The starting design is a nanobody that sits on its target with all three CDR loops in contact. The target is the CRISPR-associated endoribonuclease Cas2 from Alphaproteobacteria, or possibly one domain of it. All structures and binding effects described here come from computation, not from measurement.

Target sequence: MAYFVVSYDLQDEKDYPELWEEMDRLKAVKCLLSMYLVELNSTAKDVREHLSSYIDQDDRLMVIEFSKKPSYQKALAGTNNWVNPRFN

Starting nanobody: EVQLVESGGGLVQPGGSLRLSCAASGFTLNIAGRAWFRQAPGKEREFVAESFGTVNLDYGASVVGRFTMSRDDSKNTVYLQMNSLRAEDTAVYYCAAETLFSRGERYDYWGQGTLVTVSS

Modelled complex:
């Protein structure tokens, strides 16, 4: 298993309901307004390629694998519950 | 291609315990979630437990507190520890897996099932 940061720039005028449903299916947590954390048995390349099918060609997407506990302040609700059990 | 093989089913007395195993074979990168389901004769298939990553564990209401799901990533195997077994736990138990690439279907792969019988 590996941890990934997913960060994106999406069009404000567009609707992405399938993307949000997919993030929920993957048990990802939204930690900032355009950033998710997720744990998957995958690679950053495969995660990016998979998620690219849920956004438009002009949307921006970055996936970063990480292994160290992230440092954050005032992250969105649920972030502590995702981070703390994985990095005791 | 991913294949799932359950083992550990059998006959057990009420109050007893069993541990089920489900080994995945084939290349298993991009398996996102693992689950256990069960089906008793004449009943619909019932959700038992789900593991998504290392800490996301969910249980069906009928088994919470009695069953524990765990995993061994080095063997690509998930386990279901079943304690305080009851007659109503008698069923064929199936393991299932969900890939990163699933669309519209939560579980892409299923094992053949292993029978658990709880009887005096």
């Amino acid at each position: 298993m590996a941890y990934f940061v997913v960060s994106y720039d999406l069009q404000d005028e567009k609707d992405y309901p399938e993307l949000w449903e997919e993030m929920d299916r993957l048990k990802a947590v939204k930690c900032l307004l355009s950033m998710y954390l997720v744990e998957l048995n995958s690679t950053a390349k495969d995660v990016r390629e998979h998620l690219s099918s849920y956004i438009d060609q002009d949307d921006r997407l970055m996936v970063i694998e990480f292994s160290k506990k992230p440092s954050y302040q005032k992250a969105l609700a649920g972030t502590n519950n995702w981070v703390n059990p994985r990095f005791n | 291609e991913v294949q799932l093989v359950e083992s550990g089913g059998g006959l057990v007395q009420p109050g007893g315990s069993l541990r089920l195993s489900c080994a995945a074979s084939g290349f298993t990168l991009n398996i996102a979630g693992r689950a256990w389901f069960r089906q008793a004769p004449g009943k619909e298939r019932e959700f038992v437990a789900e593991s998504f990553g290392t800490v996301n564990l969910d249980y069906g209401a009928s088994v919470v507190g009695r069953f524990t799901m765990s995993r061994d990533d080095s063997k690509n195997t998930v386990y279901l520890q079943m304690n305080s077994l009851r007659a109503e736990d008698t069923a064929v138990y199936y393991c299932a897996a969900e890939t990163l690439f699933s669309r519209g279907e939560r579980y892409d792969y299923w094992g053949q099932g292993t029978l658990v019988t709880v009887s005096s």

Residues are numbered sequentially along each chain, with no antibody numbering scheme. CDR1 runs along the target's N41 and S42 loop. CDR2 covers target residues R25 to K27, the strand at E39 and L40, and M1, P85 and R86. CDR3 lies against the helical target residues R25, L26, D46, H50 and Y54. Every replacement is in the binder, and each round builds on the running best, initially this design.

Round 1 assesses L100N with S102Y, and predicted binding is far weaker than that of the running best. In CDR3, L100 packs against target L26, D46 and H50, while S102 only grazes target R25. The variant has no reliable pose. Polar asparagine may be a poor substitute for the packed leucine, or tyrosine may be too large.

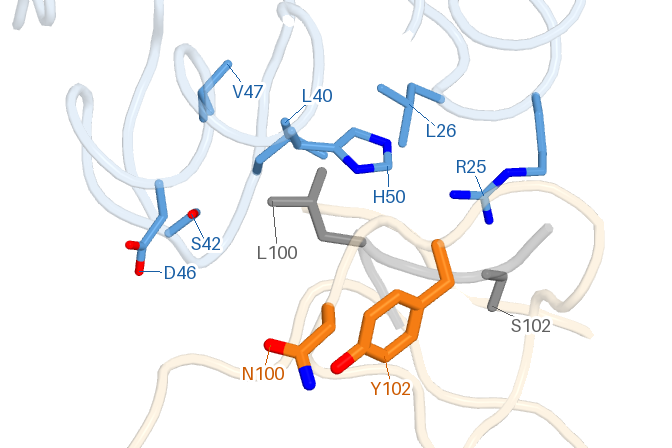
L100N and S102Y near target R25, L26 and H50, with old side chains gray, new ones orange and target residues blue. These views use one predicted model apiece and draw its polar contacts as dashes; only those that persist from model to model count as bonds in the text.

When round 2 models T28N, E98D, L100V and R103S, the complex is greatly destabilized, and no convincing pose emerges. In the running best, T28 hydrogen-bonds through its backbone to target N41, E98 forms a salt bridge with target R25, and R103 bonds to target S53 and Y54. Shortening three CDR3 side chains at once plausibly leaves them out of reach of their partners.

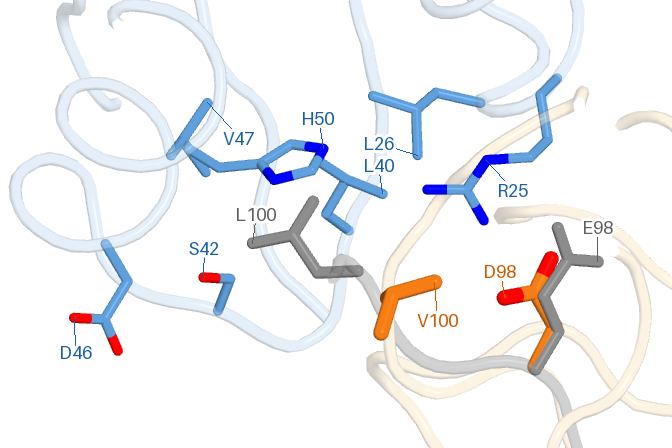
L100V and E98D, overlaid on the earlier pose, near target R25, L26 and H50.

With N30R, A32L, T54S and R103S in round 3, predicted affinity falls sharply. N30 hydrogen-bonds to target N41, S42 and D46, and T54 to target E39, whereas A32 scarcely reaches target L40. Arginine may not fit the close polar site at 30, and both serines give up packing surface, but without a dependable pose the cause stays open.

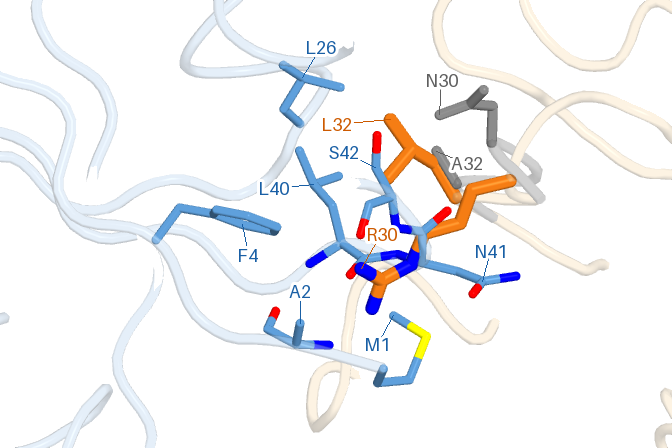
N30R and A32L, overlaid on the earlier pose, near target L40, N41 and S42.

Round 4 tests I31L, F52S, T99S and L100T, and modeled binding is much weaker, with no settled pose. I31 is marginal, and T99 binds target R25 through its backbone. The likelier costs are the loss of the F52 ring from target R25, L26, K27 and L40, and of the leucine at 100 from the same nonpolar area.

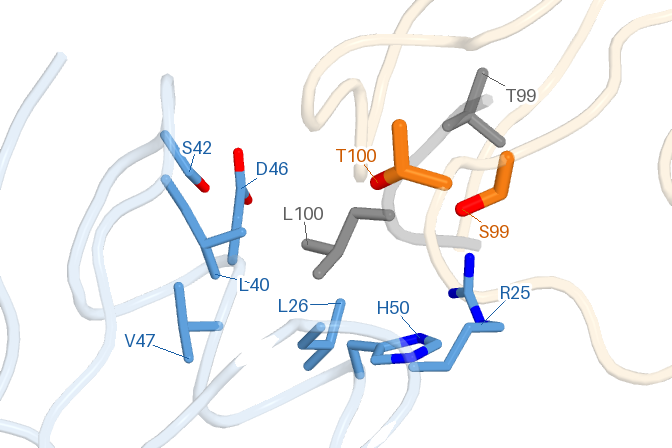
L100T and T99S near target R25, L26 and H50.

Modeling L29S and N56S in round 5 strongly destabilizes the complex. L29 rests on target N41 and S42, and N56 lies against target K27 while hydrogen-bonding to target R86. The variant cannot be placed with confidence, perhaps because serine offers too little surface at either site.

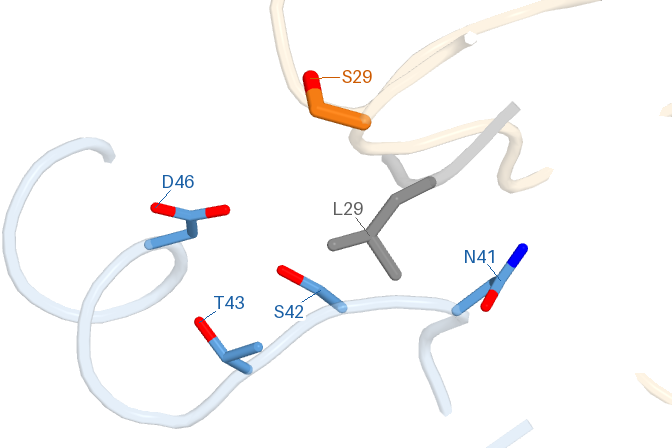
L29S beside target N41, S42 and D46.

With G53K and S102Y in round 6, computed affinity drops steeply and the pose becomes uncertain. G53 only brushes target M1 and E39, and S102 target R25, so lost contacts explain little. The added bulk may not fit, or CDR2 may need the backbone freedom of glycine.

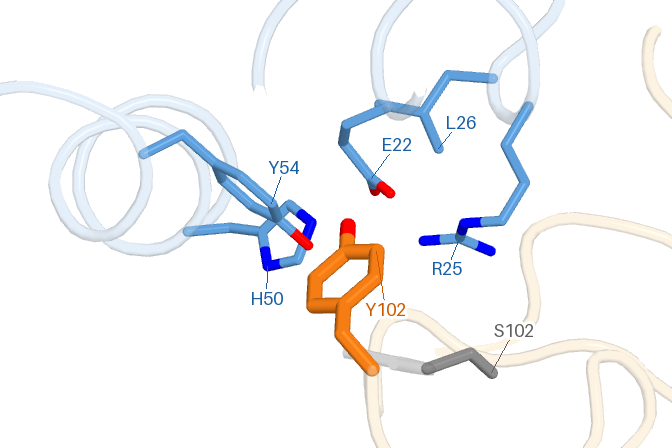
S102Y, overlaid on the earlier pose, near target E22, R25 and Y54.

Round 7 examines N56T with F101L, and binding is predicted to be far weaker. Threonine may not reach target R86 as N56 does, and leucine lacks the flat ring that F101 sets against target H50. With no trustworthy pose, neither explanation can be checked.

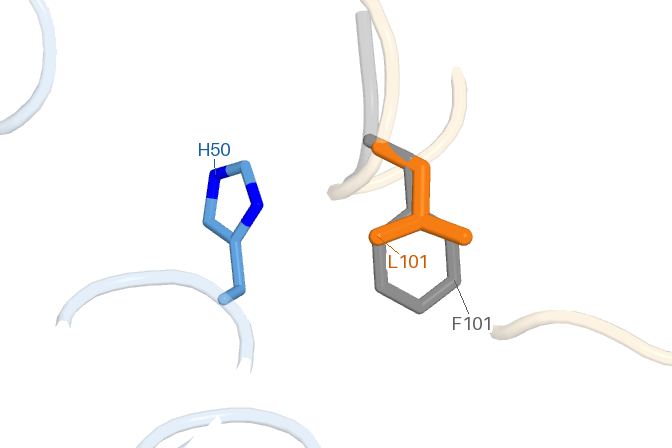
F101L, overlaid on the earlier pose, beside target H50.

When L29V, L100V, F101G and R103K are modeled in round 8, the complex loses much of its stability and has no clear pose. The first three remove nonpolar surface from target N41, S42, L26 and H50. Lysine keeps the charge of R103 but may not reproduce its bonds to target S53 and Y54.

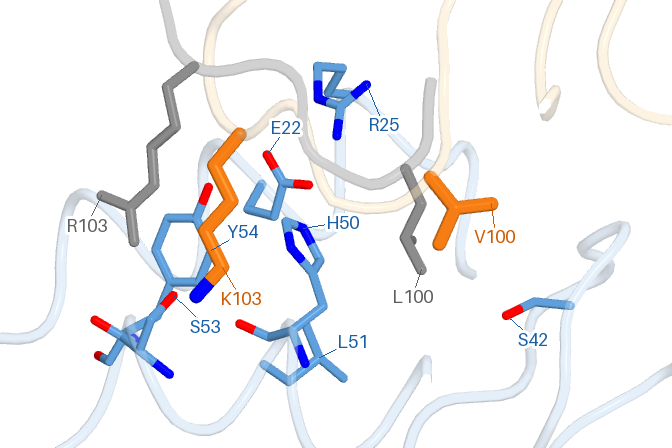
L100V and R103K, overlaid on the earlier pose, near target H50, S53 and Y54.

With T54Y, E98Y, T99W and L100Y in round 9, expected affinity falls a long way. Large rings replace residues that sit close against target E39, R25 and L26, and the charge pairing with R25 goes. No reliable pose is found, and crowding is a reasonable guess.

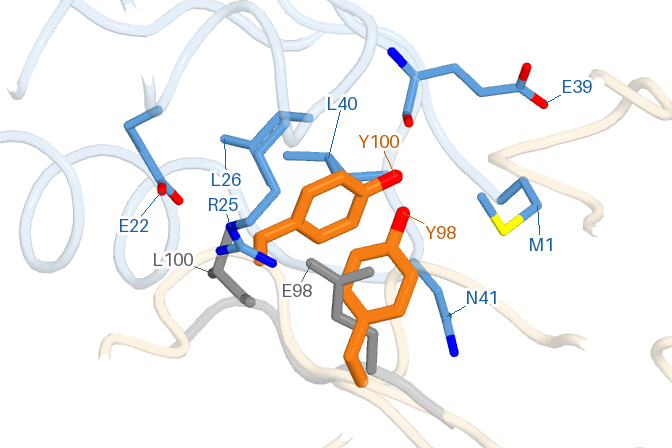
L100Y and E98Y, overlaid on the earlier pose, near target R25, L26 and L40.

Round 10 assesses S102L with R106Y, and predicted binding is much weaker, without a credible pose. R106 packs on target R25 but also brings its positive charge near target K27. Any relief from removing that charge is apparently outweighed, possibly by lost packing or by the larger side chain at 102.

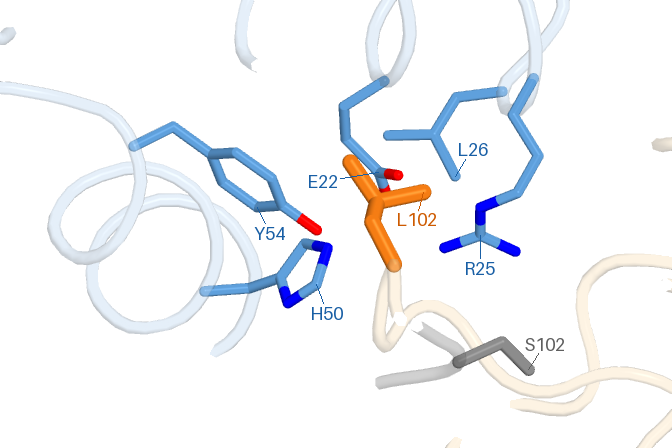
S102L, overlaid on the earlier pose, near target E22, R25 and Y54.

Modeling I31R, L100F, F101V and R106E in round 11 destabilizes the complex severely. Glutamate at 106 could in principle complement target K27, but the set also reshapes both residues that pack on target H50 and adds a charge near target N41. The pose is too uncertain to separate these effects.

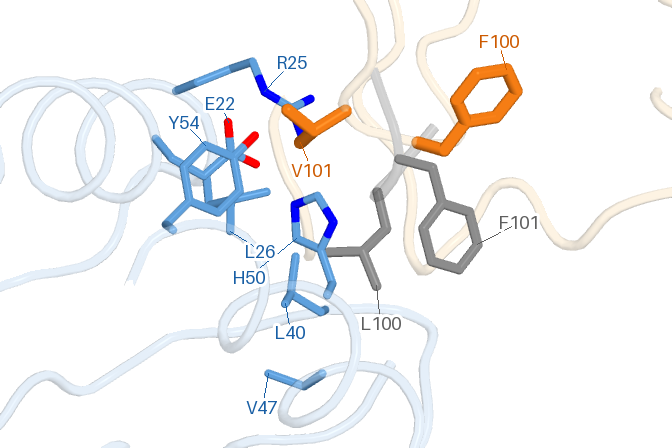
L100F and F101V, overlaid on the earlier pose, near target L26, H50 and Y54.

With A32L, V55S, N56Y and S102A in round 12, predicted affinity rises. L32 now packs against target L40, which alanine hardly reached. Y56 stays on target K27 but gives up the bond to target R86, and A102 remains small and peripheral. S55 loses contact with target P85 and R86, T54 loses its packing and backbone bond to target E39, and E98 stops packing on target R25.

The new leucine contact is a plausible source of the gain, although it is not isolated, and A32L was also part of round 3. All four replacements carry forward into the new running best.

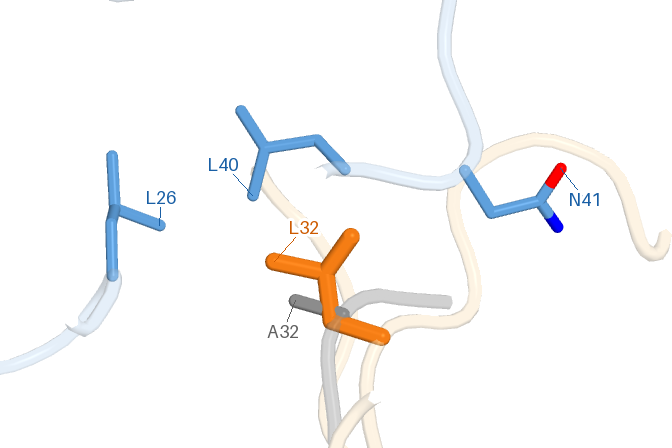
A32L near target L26, L40 and N41.

Round 13 tests S55V with E98M, and modeled binding is stronger than that of the running best. The restored valine packs on target P85 and R86 again, and neighboring T54 regains its packing and backbone bond to target E39. M98 only skims target R25, so the salt bridge is gone. Recovered CDR2 contacts may outweigh that loss, or methionine may help in a way the contacts do not show. Both replacements are kept.

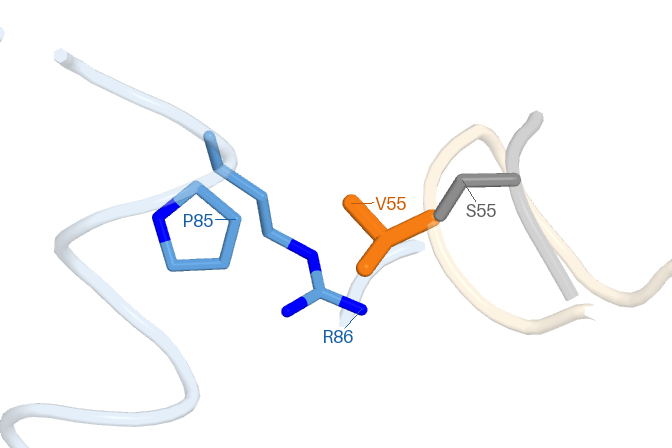
S55V beside target P85 and R86.

When round 14 models L32Y and L100Q, the complex is heavily destabilized and lacks a dependable pose. The two leucines pack on target L40 and L26, respectively. Both replacements bring polar groups to this nonpolar patch, which probably suits it less well.

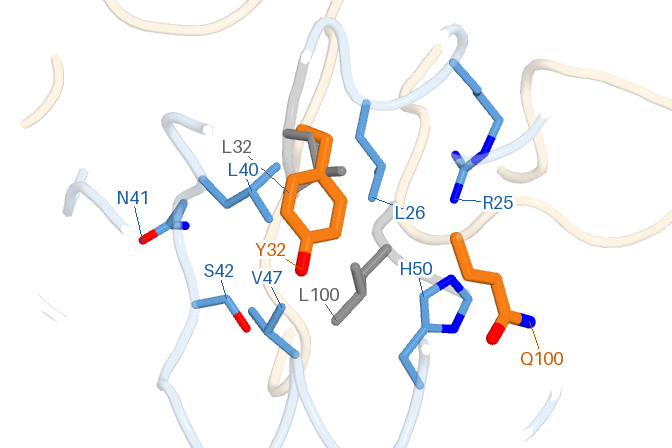
L100Q and L32Y, overlaid on the earlier pose, near target L26, L40 and H50.

With F52I and Y56F in round 15, computed affinity falls. F52 spans target L26 and K27, whereas I52 reaches only K27. F56 packs on K27 just as tyrosine does. The contacts point to position 52, though the missing hydroxyl at 56 could also matter.

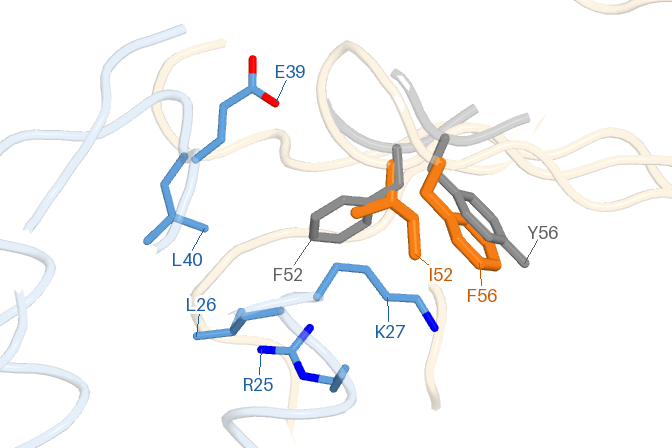
F52I and Y56F near target L26 and K27.

Round 16 examines T28N, L100I, R103Q and R106K, and predicted binding is far weaker, with no settled pose. By now R103 only grazes target Y54, R106 merely sits near target K27, and T28 binds through its backbone. Suspicion therefore falls on isoleucine, whose earlier branching may spoil the fit of L100, but it is not tested alone.

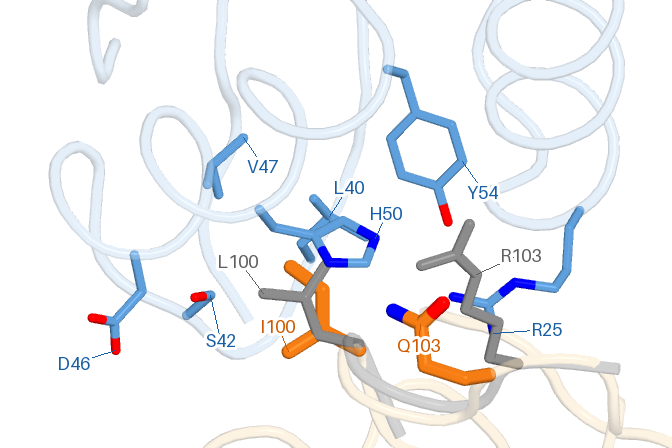
L100I and R103Q near target R25, H50 and Y54.

Modeling L32Y and F52V in round 17 greatly destabilizes the complex. Y32 gains contacts, hydrogen-bonding to target R25 and packing on target R25, L26 and L40. However, V52 loses target L26, and N30 loses its bond to target D46. The tyrosine seems to take over space left by the phenylalanine without making up for these losses, so added contacts need not mean better predicted binding.

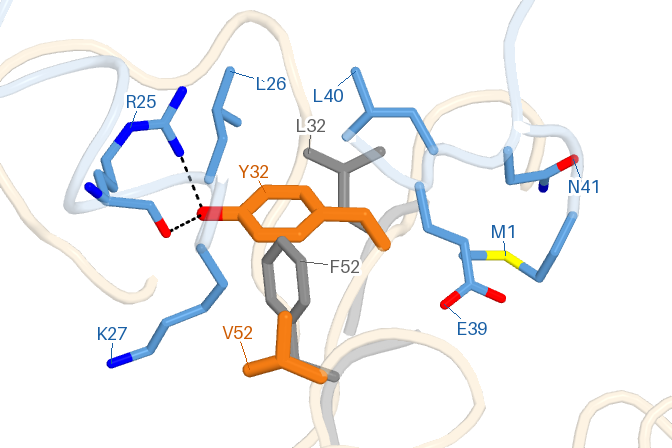
L32Y and F52V near target R25, L26, K27 and L40.

With L29Q, E50P, F52P and R106K in round 18, expected affinity drops sharply and no clear pose remains. The set replaces the packing residues L29 and F52, along with the binder's E50, which only brushes target K27. Two prolines so close together could also distort CDR2.

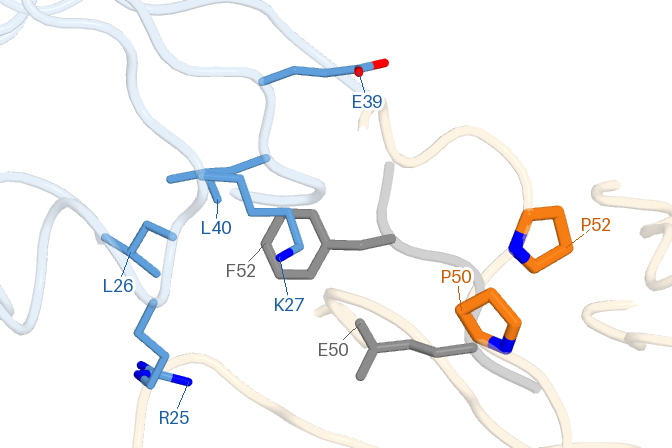
F52P and E50P, overlaid on the earlier pose, near target L26 and K27.

Round 19 assesses T28Q, V55I, A102L and R106Y, and binding is predicted to be much weaker, with no reliable pose. Of the old side chains, only V55 packs firmly, on target P85 and R86, so the contacts explain little. Leucine at 102 and tyrosine at 106 recur from round 10, and either may be too bulky.

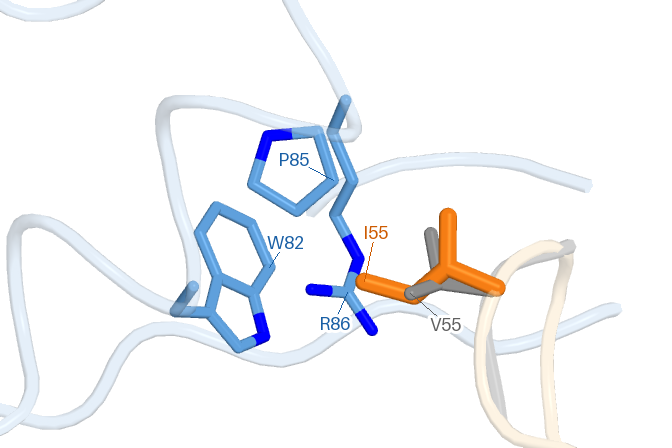
V55I, overlaid on the earlier pose, near target W82, P85 and R86.

The best design overall comes from round 13 and differs from the start by A32L, N56Y, E98M and S102A. It is predicted to bind far better than the starting design, with moderate confidence in the modeled interface.

Final nanobody: EVQLVESGGGLVQPGGSLRLSCAASGFTLNILGRAWFRQAPGKEREFVAESFGTVYLDYGASVVGRFTMSRDDSKNTVYLQMNSLRAEDTAVYYCAAMTLFARGERYDYWGQGTLVTVSS

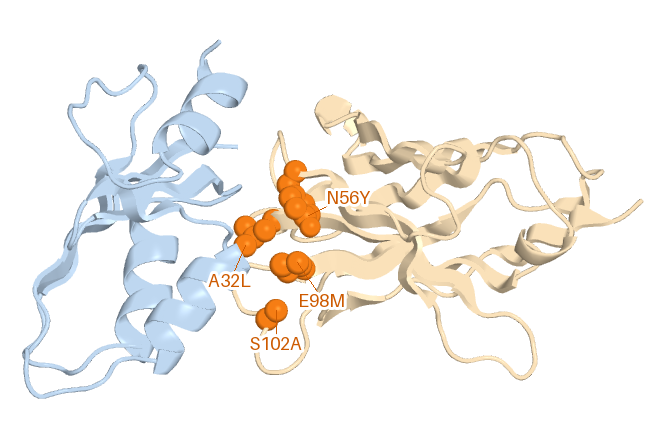
The final complex, with the target pale blue, the binder pale orange and side chains that differ from the start as orange spheres.

For this target, the predictions favor nonpolar cover over its L26 and L40, supplied by the binder's L32, F52 and L100. Every variant that replaces F52 or L100 has weaker predicted binding, though always with other replacements present. Around that core, the models favor L29 on target N41 and S42, V55 on target P85 and R86, and Y56 on target K27. Small polar side chains provide the hydrogen bonds, from N30 to target S42 and D46 and from T54 to target E39. Backbone bonds tie CDR1 to target N41, and T99 and L100 to target R25, with L100 also bonding to target H50.

The predictions do not require a salt bridge to target R25, and they tolerate R106 near target K27. They lean against bulk at binder position 102, tyrosine at 32, smaller side chains at 52, and any departure from leucine at 100. Because replacements always come in groups, these preferences are inferences from combinations.